The target was the C-terminal region of a transcriptional repressor from Flavobacteriaceae.

Target sequence: MVYPLYNDGNVYTILENTFLNSLKSFSLYEKKHGCPTNNLINEIGDHEKVYQRALKNIIEEWKTALIDLLERGKAENSIKKDISSTAVAVYLISSFEGIRGIRKLYDDDIVINDYLNGLSIYLKQLKH

Starting binder, a 90-residue minibinder: MSRLKEVLMRMGEIFASDNPKEEAQELLDEIENDEEFAEDITELDERVFQMIKDIVDNIDDDDDDKEMLLMQLQTLLTAFFAAREERRQQ

Modelled complex:
Amino acid sequence: MVYPLYNDGNVYTILENTFLNSLKSFSLYEKKHGCPTNNLINEIGDHEKVYQRALKNIIEEWKTALIDLLERGKAENSIKKDISSTAVAVYLISSFEGIRGIRKLYDDDIVINDYLNGLSIYLKQLKH
Amino acid sequence: MSRLKEVLMRMGEIFASDNPKEEAQELLDEIENDEEFAEDITELDERVFQMIKDIVDNIDDDDDDKEMLLMQLQTLLTAFFAAREERRQQ
Repeated sequence: MVYPLYNDGNVYTILENTFLNSLKSFSLYEKKHGCPTNNLINEIGDHEKVYQRALKNIIEEWKTALIDLLERGKAENSIKKDISSTAVAVYLISSFEGIRGIRKLYDDDIVINDYLNGLSIYLKQLKH
Repeated sequence: MSRLKEVLMRMGEIFASDNPKEEAQELLDEIENDEEFAEDITELDERVFQMIKDIVDNIDDDDDDKEMLLMQLQTLLTAFFAAREERRQQ
């Protein structure tokens, strides 16, 4: 999830490619089973400290990459300077994982497309 | 180089491969046949590795969405090896 965030290109385009375009395709596996990472997070809860720390580190790496990307966007005047990069990063991660779980309840793609429309509006609000 | 770093380097090669499913299957076979695989393995470790195997079984090299499955594979492998390495250091 993080390596596309290190590209040199336009920050808004990187955000779009990472979040909007990734959800436009599915595997049959993910349609049936949802996100394996989110499934593991839910399964371990608070009883498996080594897995909890491993998954926390993975999430923190993703969050840090998003914060760094957003801060680069602020410096380049492509992202509004008065937003919290930390808050936006957490929101993007949370909503992306959340919709992949919710979509398991539906046989069609309507809820994913509604989410993508909402996310597109959100990302446009970040533009300088 | 730690086993996790070796696996992540191997995942980079798999992402660039023309045959990512076969190469991912080879990686899983190597992991399962390593003497260290069975040491201190828990029921949760076994369930996580089964999730990893299921992802690889569902890769279709001709499918445009294989990249999403490969990213999920890398994430679960990272968690699997990070958790086991930490447990061994305790």

Every structure described here, and every rise, fall or lack of change in binding, was a computational estimate rather than a measurement.

## Variant 1: F15L/V48I/E86I

In the starting binder, the first baseline, Phe15 had no lasting target contact. Val48 rested on the target's Leu40 and Tyr51, while Glu86 lay against target Val50 and formed a salt bridge with Arg53. The binder was altered by F15L/V48I/E86I, and its predicted grip was greatly loosened. The variant could not be placed reliably on the target. Removing the charge opposite Arg53 may have contributed, but no single swap could be blamed.

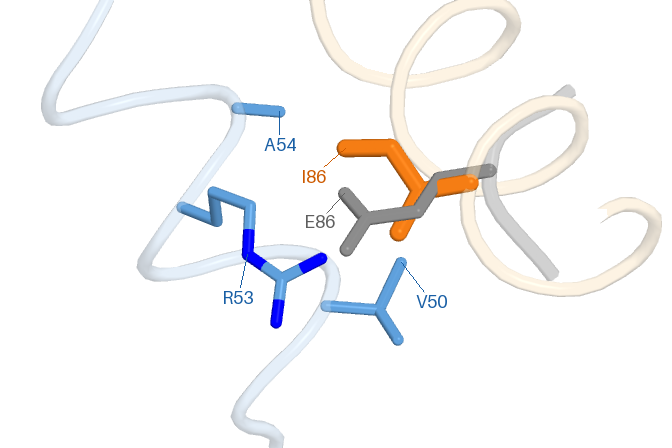
E86I beside target Val50, Arg53 and Ala54, with the old side chain gray, the new one orange and target residues blue. Only one of the repeated predictions is pictured each time, with dashes for its possible hydrogen bonds; the description keeps to bonds found in a majority of the models.

## Variant 2: M71F/Q72D

On the binder's fourth helix, Met71 touched target Met1, and Gln72 lay against target Pro36 and hydrogen-bonded to Glu30. For this binder, M71F/Q72D helped predicted binding, and the variant became the baseline. Phe71 reached the target's Trp62 as well as Met1. Asp72 kept the Pro36 contact and traded the hydrogen bond for a salt bridge with target Arg100. Either the broader nonpolar contact or the new charge pair could have explained the gain.

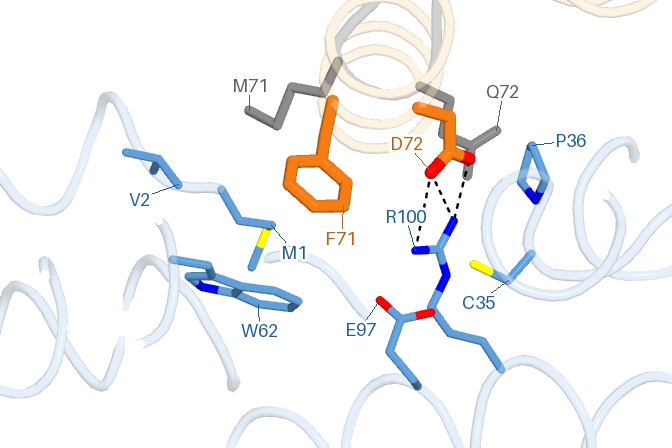
Q72D and M71F with target Met1, Pro36, Trp62 and Arg100.

## Variant 3: F71P/F80A

The binder's Phe71 sat against target Met1 and Trp62, whereas Phe80 only grazed target Tyr51. With F71P/F80A made, the binder was predicted to bind about equally well, and the baseline stood. Pro71 only brushed Met1, and Ala80 remained marginal. Elsewhere, the backbone of binder Leu69 gained a hydrogen bond to target Glu30, and binder Ala79 met target Leu55. Both rings seemed dispensable, although these new contacts may have masked a cost.

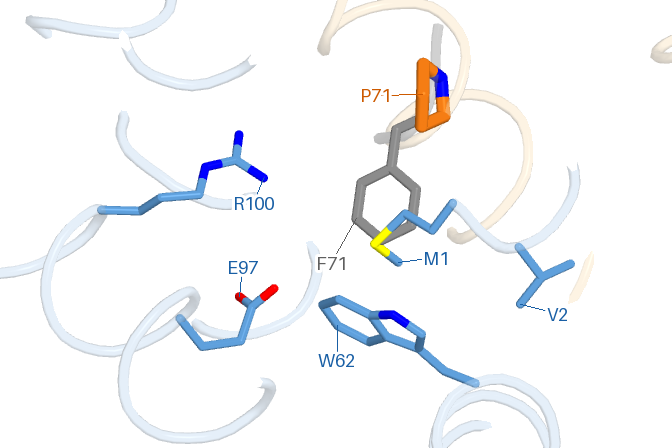
F71P with target Met1, Val2 and Trp62.

## Variant 4: D64V/F71S

Asp64, in a binder loop, skimmed target Ser25, and Phe71 covered target Met1 and Trp62. With D64V/F71S, the models suggested, the binder might well bind just as before, so neither swap was kept. Val64 settled against target Ser27, which binder Asp65 no longer touched, and Ser71 hydrogen-bonded to the backbone of Met1. This second tolerated loss of the ring hinted that Asp72 had supplied the earlier gain, though Q72D was never tested alone.

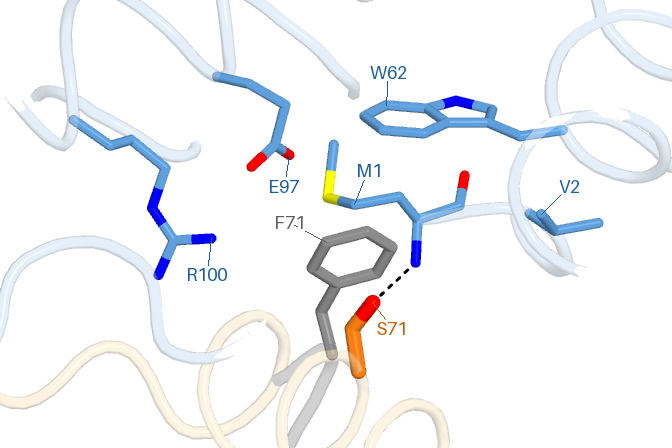
F71S with target Met1, Val2 and Trp62.

## Variant 5: L44I/R87Q

Leu44, on the binder's third helix, lay against the target's Ile44, Glu48 and Tyr51. In this baseline, binder Arg87 formed a salt bridge with the same Glu48. When L44I/R87Q was applied, computed binding stayed essentially flat, and the baseline was unchanged. Isoleucine reproduced the leucine's contacts, while Gln87 rested on target Val50 without the salt bridge. That charge pair apparently contributed little, as is common for those exposed to water.

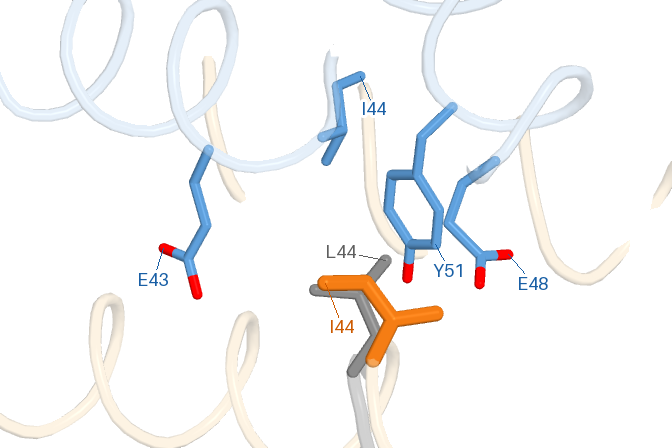
L44I with target Glu43, Ile44, Glu48 and Tyr51.

## Variant 6: A79V/E86Y

The binder's Ala79 touched target Tyr51, and Glu86 met target Val50 and paired with Arg53. A79V/E86Y was expected to raise affinity, and both swaps entered the baseline. Val79 reached the target's Ala54, Leu55 and Ile58 in addition to Tyr51. Tyr86 lay across target Val50, Arg53 and Ala54 and hydrogen-bonded to Asn57. Fuller coverage of this largely nonpolar helix face probably outweighed the lost salt bridge, though the share of each swap was unknown.

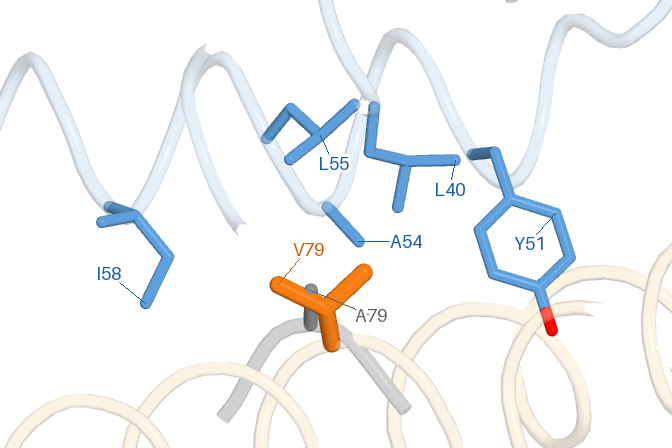
A79V with target Leu40, Tyr51, Ala54, Leu55 and Ile58.

## Variant 7: D45E/Q90N

Binder Asp45 hydrogen-bonded to target Tyr51, and the terminal Gln90 made glancing contact with target Val50. The binder was altered by D45E/Q90N, and its modelled grip became much looser; the baseline stood. Glu45 scarcely met Tyr51, and Asn90 had no stable partner. Binder Arg87 also left Val50, while Leu44 gained contact with target Ile44. Glutamate retained the charge but added a methylene, which plausibly put the carboxylate out of position for the hydrogen bond.

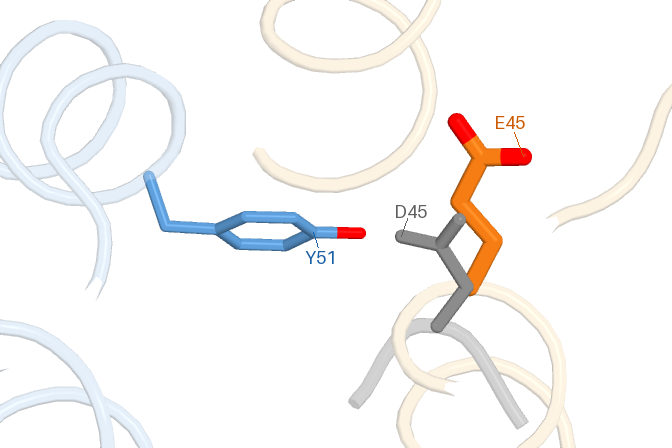
D45E beside target Tyr51.

## Variant 8: D45L/R87I

Besides the hydrogen bond from binder Asp45 to target Tyr51, the baseline had Arg87 leaning on target Val50. For this binder, D45L/R87I severely hindered predicted binding and was discarded. No dependable model of the complex emerged. Leucine cannot hydrogen-bond through its side chain, so the result fitted a need for aspartate at position 45, but a penalty from Ile87 could not be excluded.

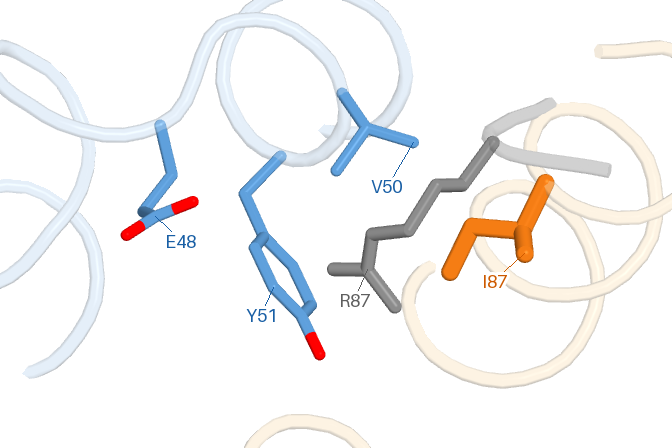
R87I with target Glu48, Val50 and Tyr51.

## Variant 9: I55S/Q90S

The binder's Ile55 rested on target Pro36, while Gln90 hardly reached target Val50. With I55S/Q90S made, the binder was predicted to bind worse, and the baseline was retained. Neither serine held a target contact, although binder Leu44 picked up target Ile44. Since Gln90 had offered so little, the likelier cause was the loss of nonpolar cover over the proline ring.

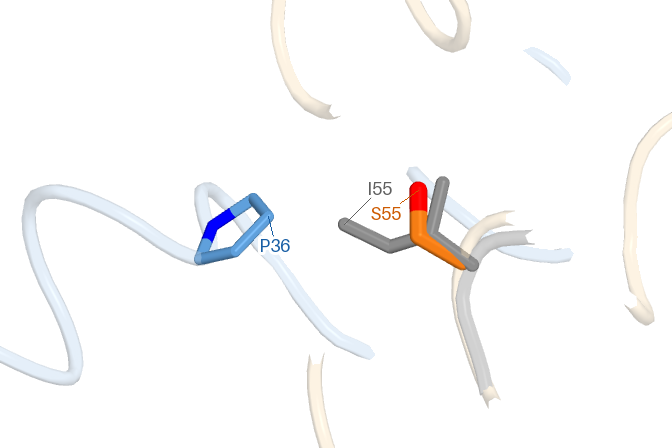
I55S beside target Pro36.

## Variant 10: V48E/Q90K

Binder Val48 nestled against the target's Leu40 and Tyr51, and Gln90 lay at the fringe of target Val50. With V48E/Q90K, the models indicated, the binder might well bind far less avidly, so the swaps were dropped. Its position on the target became uncertain. A carboxylate is costly to strip of water and bury against leucine and tyrosine, which made V48E the more probable cause.

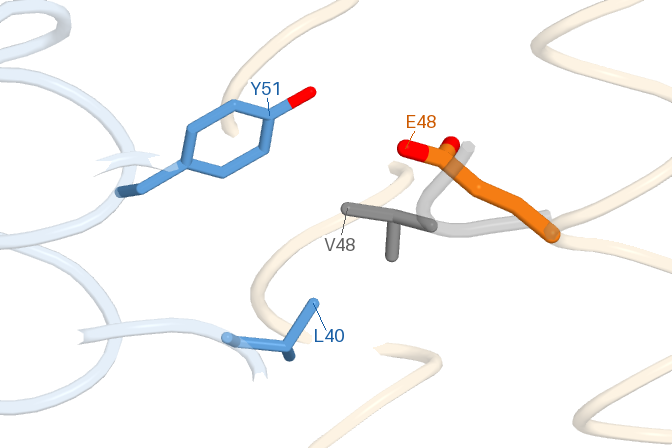
V48E with target Leu40 and Tyr51.

## Variant 11: I14V/L44I/Q74R

Neither Ile14, on the binder's first helix, nor Gln74, on its fourth, made persistent contact with the target. Leu44 touched target Glu48 and Tyr51. When I14V/L44I/Q74R was applied, computed binding went up, and this variant became the baseline. Val14 stayed clear of the target, binder Ile44 kept the leucine's partners, and Arg74 just brushed target Tyr3. Binder Met51 gained contact with target Leu40. These small changes did not clearly explain the gain, and L44I had earlier been part of a neutral pair.

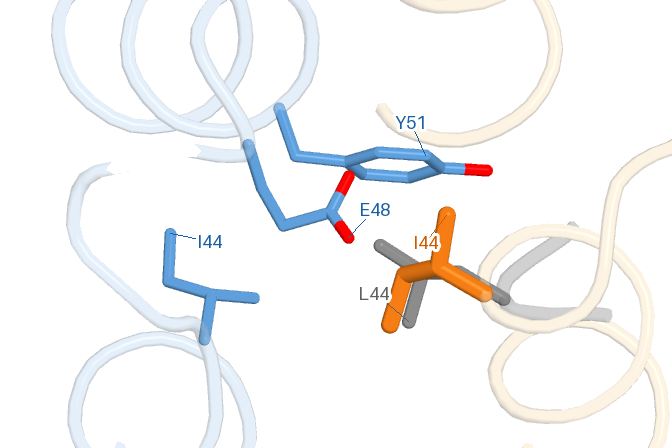
L44I with target Ile44, Glu48 and Tyr51.

## Variant 12: I44F/T75L/R87F

The binder's Ile44 met target Glu48 and Tyr51, Thr75 fitted against target Met1, Thr37 and Ile58, and Arg87 touched target Val50. I44F/T75L/R87F was expected to lower affinity sharply and was not adopted. Phe44 spread onto the target's Leu40, Glu43 and Ile44, and Phe87 kept Val50. However, Leu75 only grazed Thr37 and Ile58, binder Val79 lost target Ala54 and Ile58, and binder Phe71 left target Tyr3. The added bulk may have levered the fourth helix away, so that extra contact at the edge came at the expense of the center.

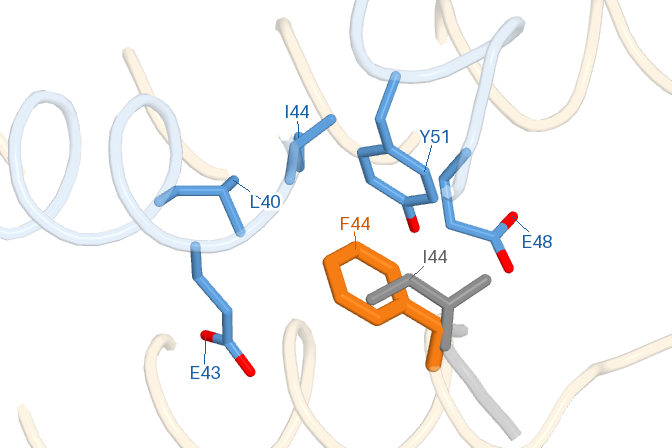
I44F with target Leu40, Glu43, Ile44, Glu48 and Tyr51.

## Variant 13: L76Y/Y86F

Binder Leu76 lay on target Pro36, and Tyr86 covered target Val50, Arg53 and Ala54 while hydrogen-bonding to Asn57. The binder was altered by L76Y/Y86F, and its predicted grip slackened greatly; the baseline remained. Tyr76 hydrogen-bonded to the Pro36 backbone and reached target Leu40. Phe86 preserved the ring contacts but lacked the hydroxyl for Asn57. Despite some gains elsewhere, binder Leu69 lost target Glu30 and Asp65 lost target Ser25, suggesting that the larger residue at 76 had shifted the binder.

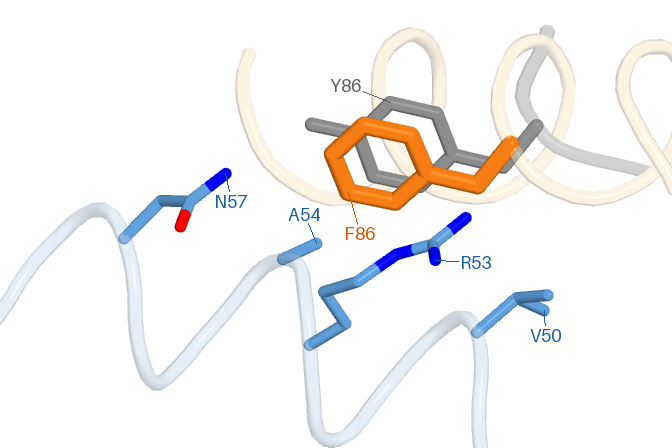
Y86F with target Val50, Arg53, Ala54 and Asn57.

## Variant 14: K66L/L69A/L76V

The binder's Lys66 had no regular partner on the target. Leu69 lay against target Tyr29 and Glu30, bonding to the latter through its backbone, and Leu76 touched target Pro36. For this binder, K66L/L69A/L76V hindered predicted binding and was set aside. Leu66 stayed out of contact, Ala69 merely skimmed target Ser27, and Val76 met target Leu40 instead of Pro36. Binder Asp54 and Ile55 moved onto Tyr29, but Val48, Met68 and Thr75 each gave up target contact. Shortening the two leucines probably left the interface less well filled.

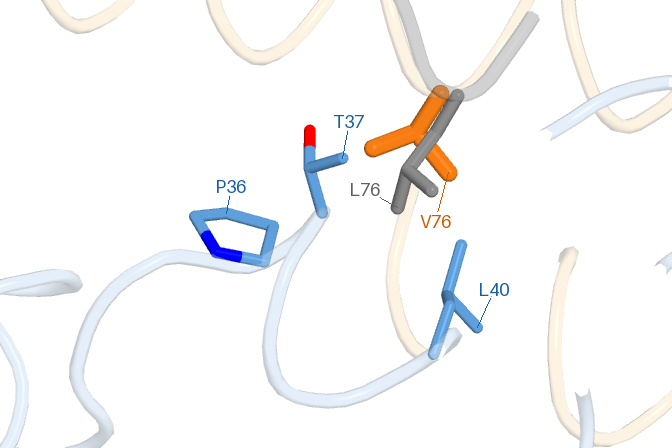
L76V with target Pro36, Thr37 and Leu40.

## Variant 15: D65N/L69I/Y86W

Binder Asp65 touched target Ser25, Leu69 met target Tyr29 and Glu30, and Tyr86 spanned target Val50, Arg53, Ala54 and Asn57. With D65N/L69I/Y86W made, the binder was predicted to bind about as well, and the baseline was kept. Asn65 hydrogen-bonded to the backbone of target Ser22 and Ser25, and Ile69 shifted to target Ser27, while binder Asp54 and Ile55 reached Tyr29. Trp86 retained only Arg53 and Ala54. The bonds to Asn57 and Glu30 thus seemed replaceable, perhaps offset by the new ones from Asn65.

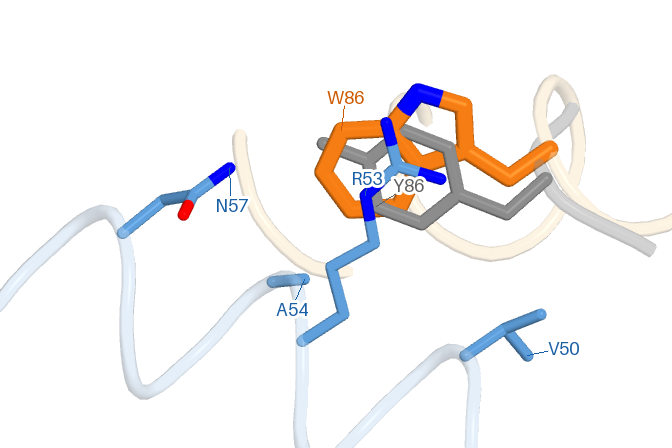
Y86W with target Val50, Arg53, Ala54 and Asn57.

## Variant 16: I44K/V48Y/F71V

The binder's Ile44 touched target Glu48 and Tyr51, Val48 touched target Leu40 and Tyr51, and Phe71 now rested on target Tyr3. With I44K/V48Y/F71V, the binder was modelled as binding far less avidly, and none of the swaps was kept. Lys44 formed a salt bridge with Glu48 but left Tyr51, Tyr48 kept the valine's partners, and Val71 hardly reached target Met1. Because position 71 had tolerated small residues, lost cover on Tyr51 or crowding at binder position 48 seemed likelier causes.

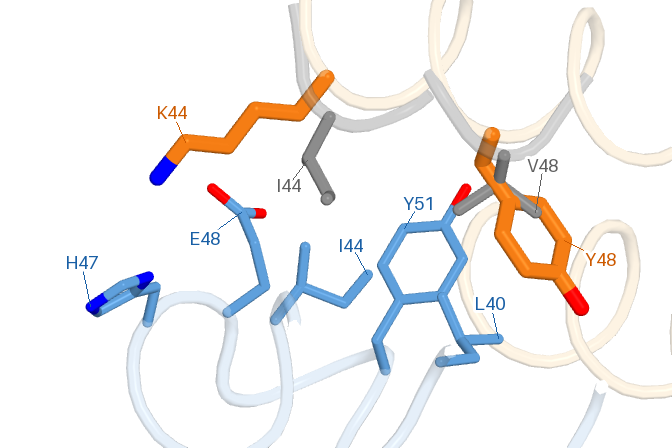
V48Y and I44K with target Leu40, Ile44, Glu48 and Tyr51.

## Variant 17: D45E/M51V

Binder Asp45 held its hydrogen bond to target Tyr51, and binder Met51 stretched across target Pro36 and Leu40. When D45E/M51V was applied, computed binding fell steeply, leaving the baseline in place. Glu45 again failed to make the bond. Val51 lost both of the methionine's partners and only grazed target Tyr29, and binder Leu76 also left Pro36. The repeated drop with D45E strengthened the case for aspartate, although valine's short reach may have added to it.

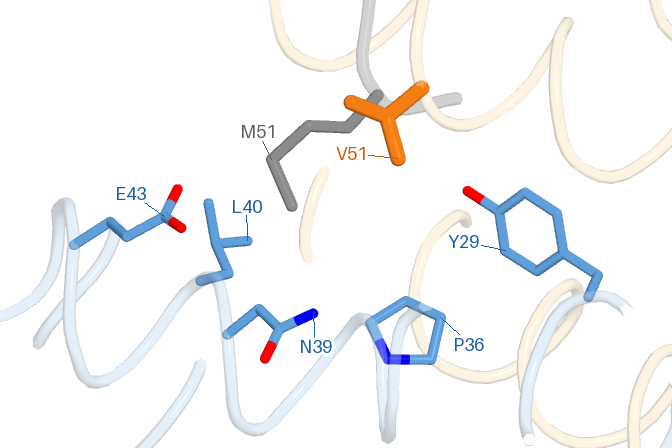
M51V with target Tyr29, Pro36 and Leu40.

## Variant 18: L76A/Y86M

The binder's Leu76 covered target Pro36, and Tyr86 lay along target Val50, Arg53 and Ala54 with its hydroxyl at Asn57. L76A/Y86M was expected to lower affinity greatly and was not carried forward. Ala76 lost touch with the target, while Met86 kept the tyrosine's partners except Asn57. Binder Asp45 came close to the like-charged target Glu48, and Leu69 lost its backbone bond to target Glu30. A gap beside Pro36 was a plausible cause, since larger and smaller replacements for Leu76 had all accompanied predicted losses.

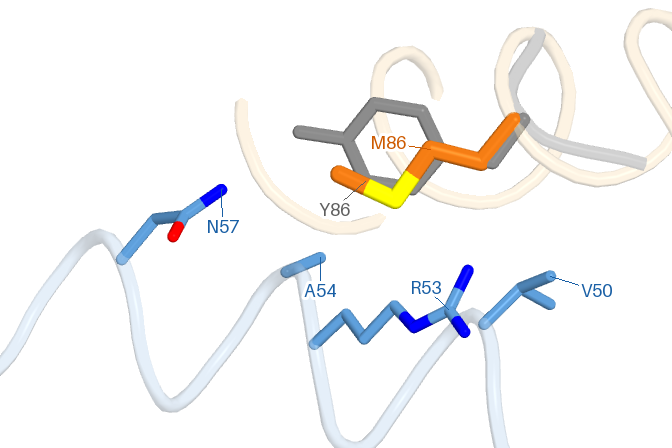
Y86M with target Val50, Arg53, Ala54 and Asn57.

## Variant 19: N58I/A83M/R87W

Binder Asn58 lay against target Tyr29, Ala83 sat close to target Val50 and Tyr51, and Arg87 touched Val50. The binder was altered by N58I/A83M/R87W, and its predicted grip was much weakened, so the baseline stood. The variant had no trustworthy placement on the target. Methionine may have been too large for a space that alanine already filled, especially with tryptophan a turn away, but the swaps could not be separated.

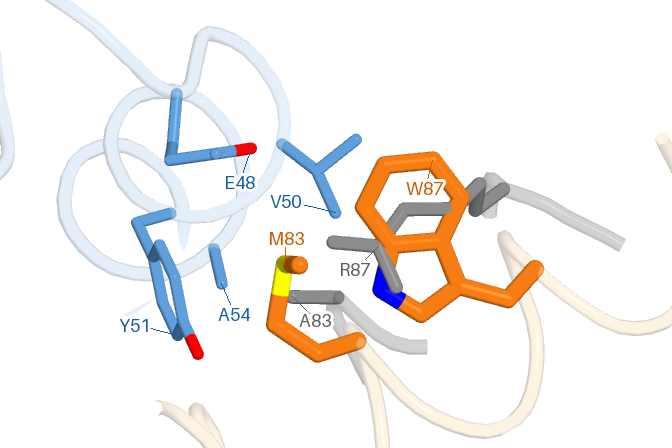
A83M and R87W with target Glu48, Val50, Tyr51 and Ala54.

## The resulting design and the target's preferences

The best design was variant 11, which carried I14V/L44I/M71F/Q72D/Q74R/A79V/E86Y. It was predicted to bind far better than the starting binder, with a confidently modelled interface.

Final sequence: MSRLKEVLMRMGEVFASDNPKEEAQELLDEIENDEEFAEDITEIDERVFQMIKDIVDNIDDDDDDKEMLLFDLRTLLTVFFAAREYRRQQ

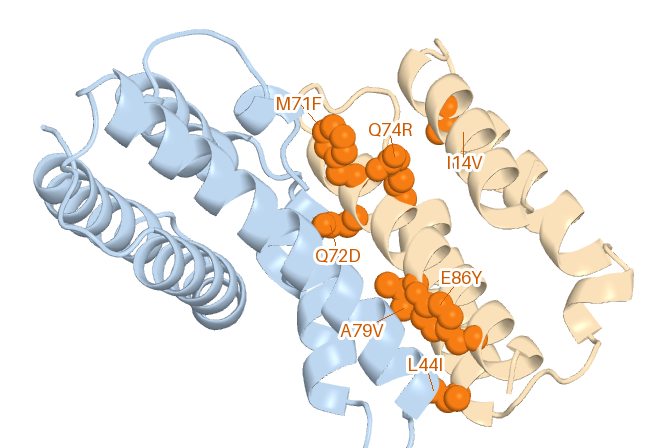
The whole final complex, with the target pale blue, the binder pale orange and the side chains that differ from the start as orange spheres.

The predictions favored closely fitted nonpolar side chains on the binder's third and fourth helices, although every preference was inferred from combined swaps. Around the target's Tyr51 and Leu40, they favored binder leucine or isoleucine at 44 and valine at 48. Target Pro36 was best covered by binder Met51, Ile55 and Leu76. Along the target helix from Val50 to Ile58, the preferred binder residues were compact Thr75, Val79 and Ala83, followed by Tyr86, with tryptophan tolerated there in one combination.

Among polar contacts, the predictions favored the short binder Asp45 for its hydrogen bond to target Tyr51, and Asp72 opposite target Arg100. Binder Arg47 paired with target Glu43 but was never varied. Binder position 71 appeared permissive, and position 87 accepted arginine or glutamine.

The predictions argued against lengthening or removing the binder's Asp45, placing charge at 44 or 48, and trimming the side chains over target Pro36. They also disfavored variants with more bulk at binder positions 48, 75, 76 or 83, or with large hydrophobic residues at 87. New contacts tended to pay off only when the existing fit survived them.